# Substitutions in a minibinder against an ASCH domain-containing protein

The target was an ASCH domain-containing protein from Hyphomonadaceae.

Target sequence: MTASPSSSDLPEWTFGDGPELADRLAALIVAGVKTATCSDTGIQPVPVEGERGYLMSGDGRRVAILQTETVTRMKFADVTEELAALEGEGDLSLDYWQRAHREYFTRNGVFAEDMDVFFETFRLEKVLDDAFAAAAPQHLAQERAGAVA

Starting binder sequence: MLSEDELVRILFDLLMSRPGEVAREVKREYGGASPAAQAEGIKAAFRNVRGGVGIAYWLEKVPDPETRRRVLELFIRFRREVAEELERAR

Predicted complex (target, then binder):
């Protein structure tokens, strides 16, 4: 069956729920500080170890290739400070991670106190967009500055 | 209140207004189609774009809060249906 709408050999991976968040998260990945992501277990396709995908910018450019390394199903409540820091967000704290992800899952209709998540690690295989990569340090600086709130 | 067909059209329009090649291809193939076909286009997109991509930003374009809630519920339902379909295929 070849009814897939994509003409590429890799799926598109967009992080977040809008273009600004997608750019923020993609920039953290390209800057090397985000090496993990957390998703609700309704995500499709389900993450698979070894799978590759295009990292997407908020305006739909393919800016990198990522490869999934590990996938662990666990409770949202069981994510540790060490795992939260791998996501590279905010001040890297568990408190920031919990607030951000509770808000994210709530506004997207899937949050529950006892929810399972897929906690996925990945590697940056290749940068495809040099301009995006050049801008990534500014996004990182903004990310850390915004966490003081 | 809006019918399910009307909610499918709204969800389709929101999802396929997002940037990316998959959204453009699905819009091209299903943009003029019936709501039932558009629902299949949404599910085809889920197979080629990670379904963890949230919709909340795009839902803000829908002015009626009740319609936003119903469209979000439909989005979650379609994700679940694709998950069940893929599980059966394993």
């Amino acid at each position: 069956m070849t009814a897939s709408p994509s003409s590429s050999d890799l799926p598109e991976w967009t992080f977040g729920d809008g273009p600004e968040l997608a750019d923020r998260l993609a920039a953290l990945i390209v800057a090397g500080v985000k090496t993990a992501t957390c998703s609700d277990t309704g995500i499709q396709p389900v993450p698979v170890e070894g799978e590759r995908g295009y990292l997407m910018s908020g305006d739909g450019r393919r800016v990198a290739i990522l490869q999934t390394e590990t996938v662990t199903r666990m409770k949202f409540a069981d994510v540790t400070e060490e795992l939260a820091a791998l996501e590279g967000e905010g001040d890297l704290s568990l408190d920031y991670w919990q607030r951000a992800h509770r808000e994210y899952f709530t506004r997207n209709g899937v949050f529950a106190e006892d929810m399972d998540v897929f906690f996925e690690t990945f590697r940056l295989e290749k940068v495809l967009d040099d301009a995006f990569a050049a801008a990534a340090p500014q996004h990182l600086a903004q990310e850390r500055a915004g966490a003081v709130a | 209140m809006l019918s399910e067909d009307e909610l499918v059209r709204i969800l389709f329009d929101l999802l396929m207004s997002r940037p990316g090649e998959v959204a453009r291809e699905v819009k091209r193939e299903y943009g003029g189609a019936s709501p039932a076909a558009q629902a299949e286009g949404i599910k085809a997109a889920f197979r080629n774009v990670r379904g963890g991509v949230g919709i909340a930003y795009w839902l803000e374009k829908v002015p009626d809060p009740e319609t936003r809630r119903r469209v979000l519920e439909l989005f979650i339902r379609f994700r679940r249906e694709v998950a069940e379909e893929l599980e059966r295929a394993r």

Every structure and binding effect described here was predicted by computation rather than measured.

## Design 1: V53S and W58K

V53S with W58K came out behind the starting design in the prediction. In a binder loop, V53 had rested on target T14, whereas serine lay against target I43 and hydrogen-bonded to Y104. In binder helix 4, W58 had covered target P19, while lysine only grazed target D17. Losing the aromatic ring against proline was a plausible cost, though the two substitutions were not tested separately.

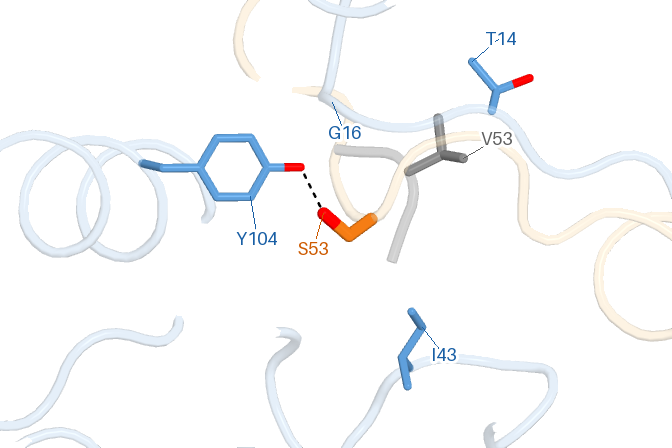
V53S near target T14, G16, I43 and Y104, with the old side chain gray, the new one orange and target residues blue. Dashes in these pictures mark polar contacts in a single prediction; the text counts only contacts that most of the models share.

## Design 2: G51K and A56S

With G51K and A56S, computed binding went up sharply over the starting design, making this the running best. Binder loop residue G51 had offered only a backbone hydrogen bond to target Q44. Lysine lay along target W13 and formed a salt bridge with E120, which binder R50 gave up. In helix 4, S56 kept alanine's contacts with target R107 and N108 and added hydrogen bonds to target D17 and R107. Both new side chains found polar partners, so either could have driven the gain.

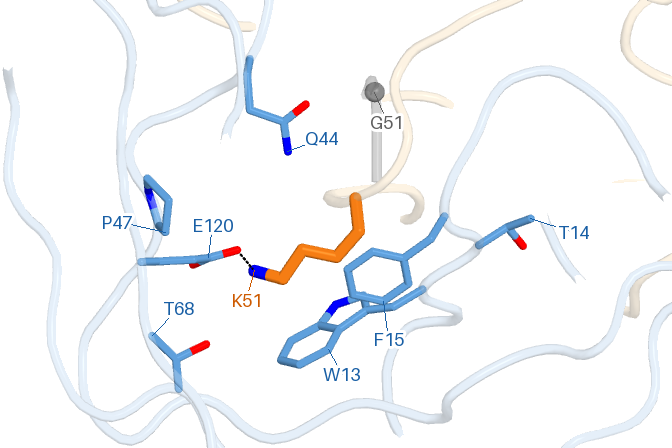
G51K with target W13, Q44 and E120, the old binder laid onto the new pose.

## Design 3: E25R, K51L and W58Y

The calculation strongly disfavored E25R, K51L and W58Y relative to the running best. In binder helix 2, R25 lost the contact E25 had made with target P5. L51 left target W13 and, being uncharged, could not keep the salt bridge to E120. Tyrosine at 58 covered only target G18, where tryptophan had spanned D17 through P19. The binder also shifted on the target, so the loss could not be traced to one site.

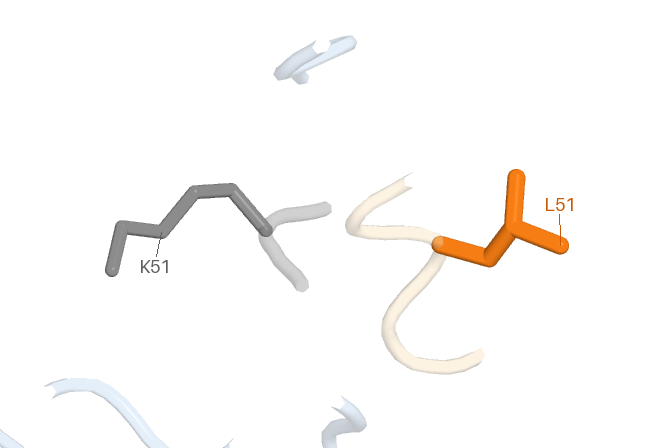
K51L, with the old binder laid onto the new pose.

## Design 4: P19G

P19G in the binder was computed to be favorable and joined the running best. The loop proline had sat against target D59 and G60, while glycine only brushed G60. Contacts appeared elsewhere: binder E21 against target R62, binder A83 against target Q44, and a backbone hydrogen bond between binder R50 and target T14. A more flexible loop may have let the rest of the binder settle more closely.

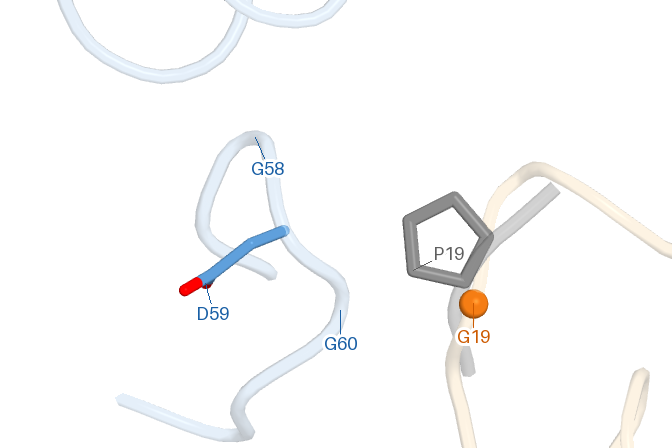
Binder P19G beside target G58, D59 and G60.

## Design 5: V22N

Computed binding went down with V22N. In binder helix 2, valine had touched both target P5 and E12. Asparagine stayed against E12 and made a backbone hydrogen bond to it, but left P5, and binder R50 lost its backbone pairing with target E12 and T14. A polar amide was probably a poorer partner than valine for the nonpolar proline ring.

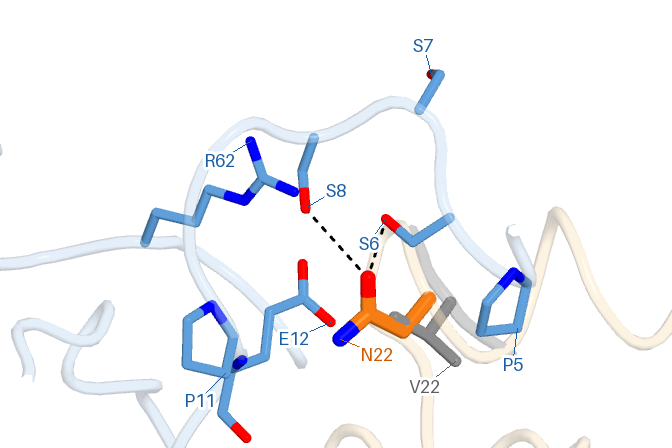
V22N near target P5, P11 and E12.

## Design 6: E21D, Y30I and R90L

Together, E21D, Y30I and R90L came out behind the running best in the prediction. The shorter D21 in helix 2 kept the salt bridge to target R62, but no longer packed against it and sat near the like charge of target E12. At the binder's C-terminus, L90 lost arginine's hydrogen bond to the target V46 backbone. Position 30 had no lasting contact either way. Binder N48 and R50 also lost backbone pairing with the target, which may have added to the cost.

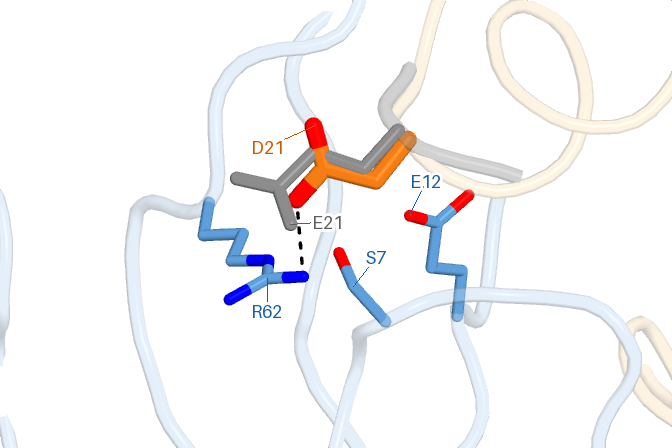
E21D with target S7, E12 and R62.

## Design 7: L86P

L86P was disfavored by the calculation. Leucine in binder helix 5 had leaned on target P45, whereas proline made no stable contact, and binder R90 lost its hydrogen bond to target V46. Proline lacks the backbone NH that a helix relies on, so it may have disturbed the helix end as well as removing a hydrophobic contact.

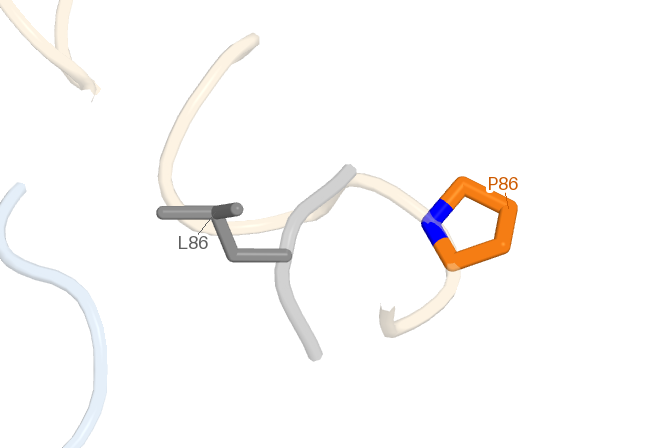
L86P, with the old binder superimposed on the new pose.

## Design 8: R18E and L72F

The pair R18E and L72F was computed to be unfavorable. In binder helix 1, R18 had only skimmed target T14 and G58, and glutamate had no persistent partner. In helix 5, F72 kept leucine's contact with target N108 and reached G109, while binder I76 traded target G109 for I43. These small exchanges did not clearly explain the result.

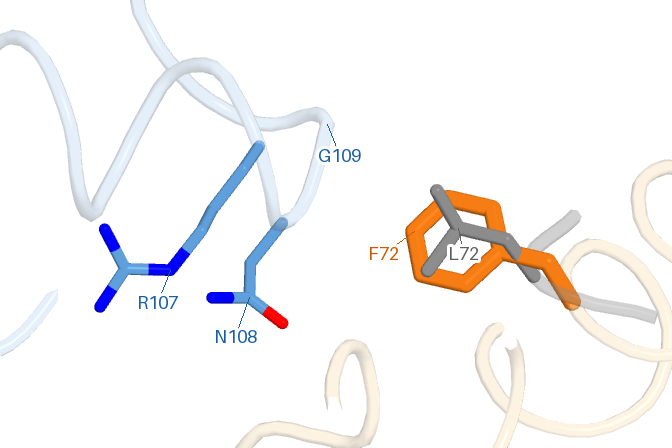
L72F beside target R107, N108 and G109.

## Design 9: A45F, V53F and L86M

A45F, V53F and L86M came out ahead in the prediction, and all three were carried forward. In the previous running best, binder V53 had lain against target I43 and Q44. Phenylalanine instead rested on target T14 and paired with its backbone. M86 preserved leucine's contact with target P45, which binder E87 now touched too. Position 45 in binder helix 3 made no lasting contact before or after. The loop pairing was a plausible source of the gain, but no design isolated it.

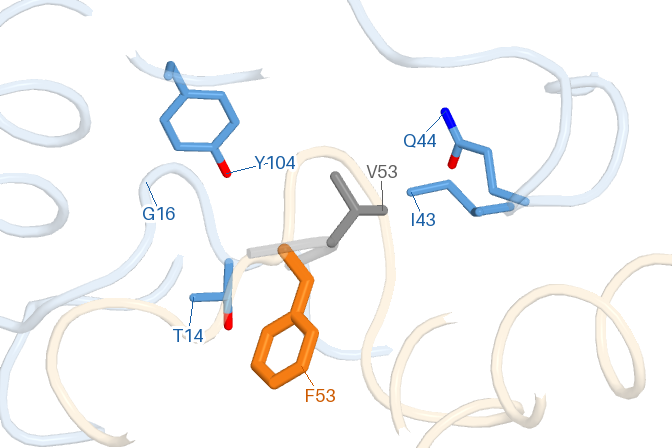
V53F among target T14, I43, Q44 and Y104.

## Design 10: E21W and S56A

E21W with S56A left computed binding about level, and the running best stood. W21 kept glutamate's contacts with target E12 and R62 and spread onto S7 and S8. A56 lost serine's hydrogen bonds to target D17 and R107 but packed against both. Unless the two effects cancelled, the serine hydroxyl mattered little, hinting that K51 had been the larger contributor in design 2.

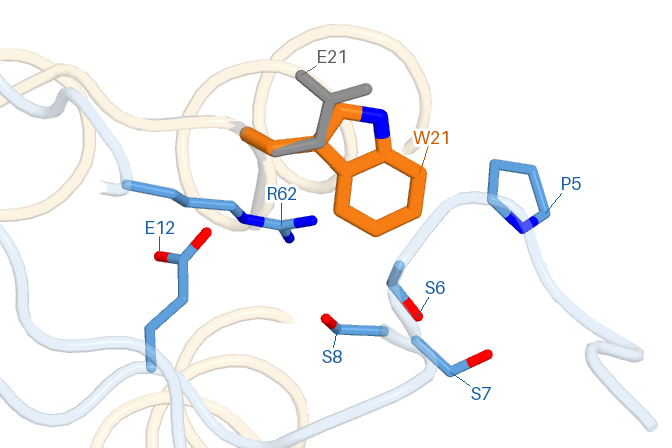
E21W near target S7, S8, E12 and R62.

## Design 11: Y57W

Y57W was computed to be roughly neutral and was not kept. Like tyrosine, tryptophan at this helix 4 position lay over target G18 and P19 and made a backbone hydrogen bond with D17. Either aromatic ring seemed sufficient, and the larger one found no new partner.

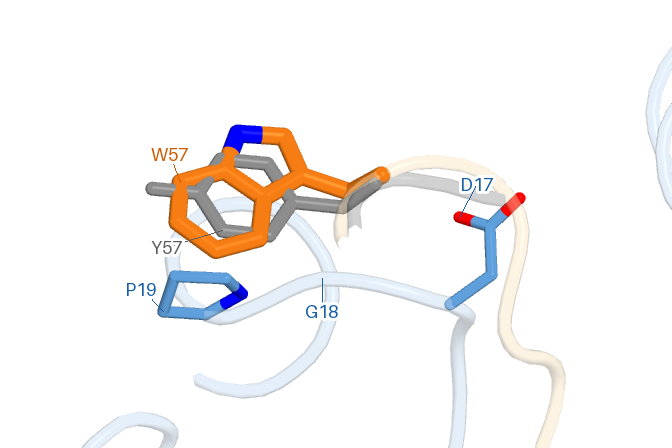
Y57W with target D17, G18 and P19.

## Design 12: K51Q and L72F

Under K51Q and L72F, computed binding went down. In the running best, binder K51 had packed against target W13, F15 and E120 and formed a salt bridge with E120. Neutral glutamine made only a backbone hydrogen bond to target Q44, and binder G52 and F53 lost their hydrogen bonds to target Y104 and T14. F72 again added target G109. Removing lysine was a likely cost, although L72F had also been part of the unfavorable design 8.

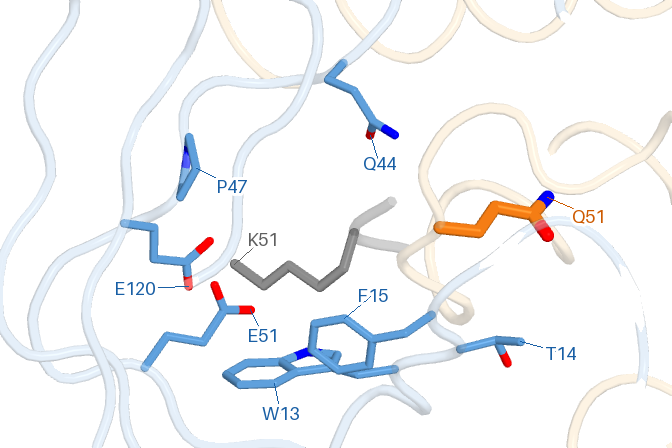
K51Q near target W13, F15, Q44 and E120.

## Design 13: E25I, K51R and G54R

The calculation disfavored the combination of E25I, K51R and G54R. R51 retained lysine's partners and added others, including a salt bridge to target E51. In the same binder loop, R54 bridged to target D40 and touched several nearby residues, but glycine's backbone hydrogen bonds to target G16 and Y104 were gone. I25 only grazed target P5, where glutamate had packed. The lost backbone bonds, or the cost of burying bulky charged groups, may have outweighed the new contacts.

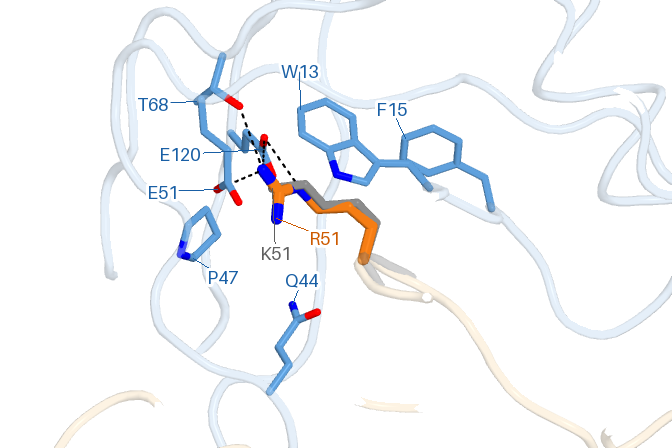
K51R among target W13, F15, E51 and E120.

## Design 14: G54S

G54S came out about even in the prediction, so glycine stayed. Serine still hydrogen-bonded to the target G16 backbone and packed against D17 and Y104, although the binder loop's hydrogen bonds to target Y104 were lost. Binder F53 gave up its backbone pairing with target T14 and gained contacts with S39 and I43. The loop apparently accommodated a small side chain by exchanging interactions.

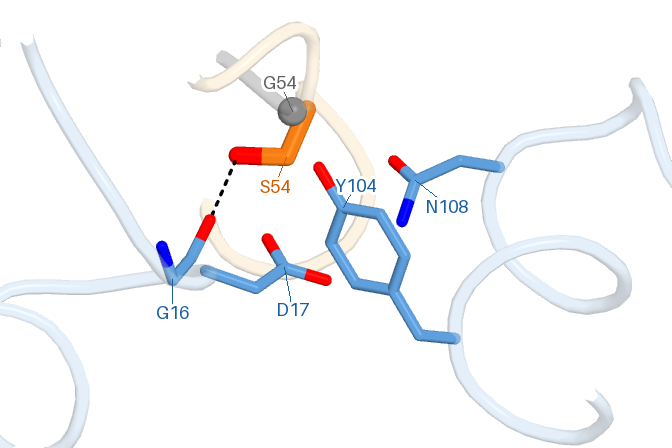
G54S beside target G16, D17, Y104 and N108.

## Design 15: G52N and F53M

G52N with F53M made little difference to computed binding, and neither was retained. N52 kept glycine's backbone hydrogen bond to target Y104 and added bonds to the backbones of target G16 and C38. M53 still touched target T14 but lacked phenylalanine's backbone pairing, and binder S56 lost its hydrogen bond to target R107. Gains and losses may have balanced.

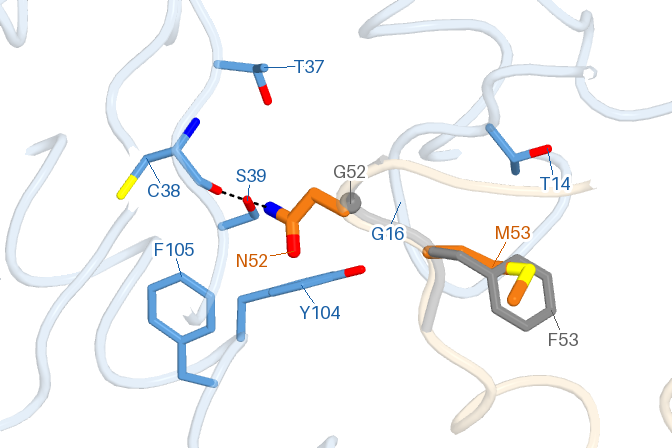
G52N and F53M with target T14, G16, C38, S39 and Y104.

## Design 16: E25Q, K51L and Y57K

E25Q, K51L and Y57K were computed to be unfavorable as a set. Q25 preserved the contact with target P5. L51 rested on target T14, away from lysine's site at W13, F15 and E120. K57 kept the backbone bond with target D17, but gave up tyrosine's cover of G18 and P19 and brought a positive charge near target R107. Binder R50 took over the salt bridge to target E120, as in design 3, which apparently did not make up for the losses.

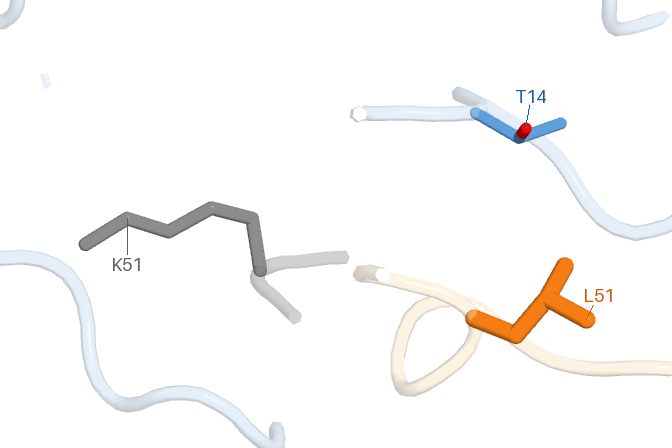
K51L near target T14, the old binder laid onto the new pose.

## Design 17: E21S, K51W and Y57W

The design carrying E21S, K51W and Y57W came out far behind in the prediction. W51 lost lysine's packing and salt bridge and scarcely reached target T14. S21 exchanged packing on target R62 for hydrogen bonds to E12 and R62, while W57 kept tyrosine's contacts. Since Y57W alone had been neutral and position 21 had accepted tryptophan, K51W was the likeliest cause.

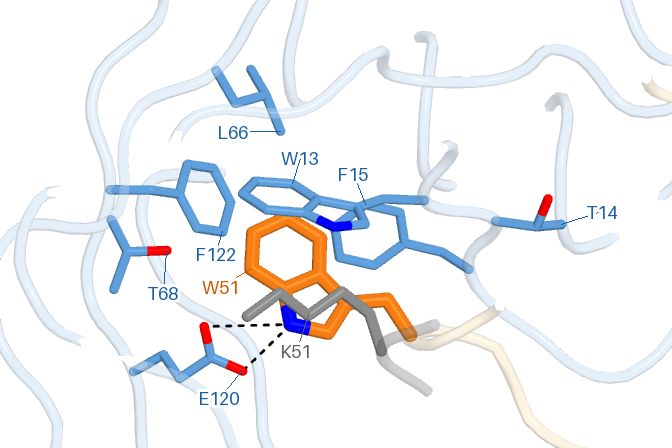
K51W with target W13, T14, F15 and E120.

## Design 18: E21A

The calculation neither favored nor disfavored E21A, and the running best was unchanged. Alanine lost glutamate's packing against target R62 but kept the backbone hydrogen bond to target E12. This suggested that the glutamate side chain contributed little.

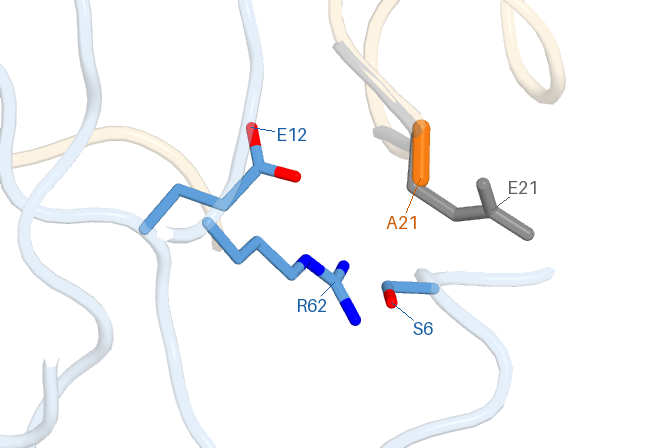
E21A near target S6, E12 and R62.

## The final design

Design 9 was the best overall and came out far ahead of the start in predicted binding. It carried the binder substitutions P19G, A45F, G51K, V53F, A56S and L86M.

Final binder sequence: MLSEDELVRILFDLLMSRGGEVAREVKREYGGASPAAQAEGIKAFFRNVRKGFGISYWLEKVPDPETRRRVLELFIRFRREVAEEMERAR

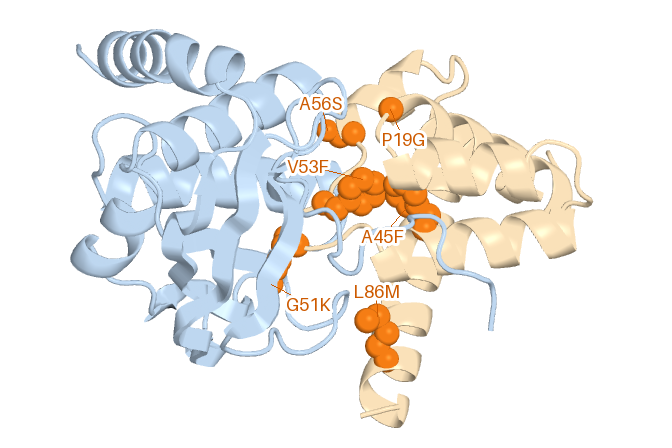
The whole final complex, with the target pale blue, the binder pale orange and side chains that differ from the start as orange spheres.

## What the predictions favored for this target

The modelled interface centered on binder residues 50 to 58. The predictions favored lysine at 51, whose hydrocarbon stem could lie against target W13 and F15 while its charge met E120. Every design that replaced it with leucine, glutamine, tryptophan or even arginine fell behind, though each carried other substitutions too.

Around it, the binder loop made backbone hydrogen bonds to target E12, T14, G16, Y104 and N108. Position 54 appeared to suit a small residue, glycine or serine, while the design with arginine there was disfavored. Phenylalanine served at 53, as did methionine alongside N52. In helix 4, serine or possibly alanine fitted at 56, and the predictions favored aromatic cover for target G18 and P19: tyrosine or tryptophan at 57 and tryptophan at 58. Designs with lysine at either aromatic position fell behind.

On the flanks, the calculation favored nonpolar side chains against target prolines, with binder V22 on target P5 and leucine or methionine at binder 86 on target P45. It also preferred glycine to proline at binder 19. Position 21 was fairly permissive, although the design placing aspartate there, near target E12, was disfavored. The predictions argued against a polar amide at 22, proline at 86, and giving up the central loop's backbone hydrogen bonds for the extra contacts of a bulky side chain.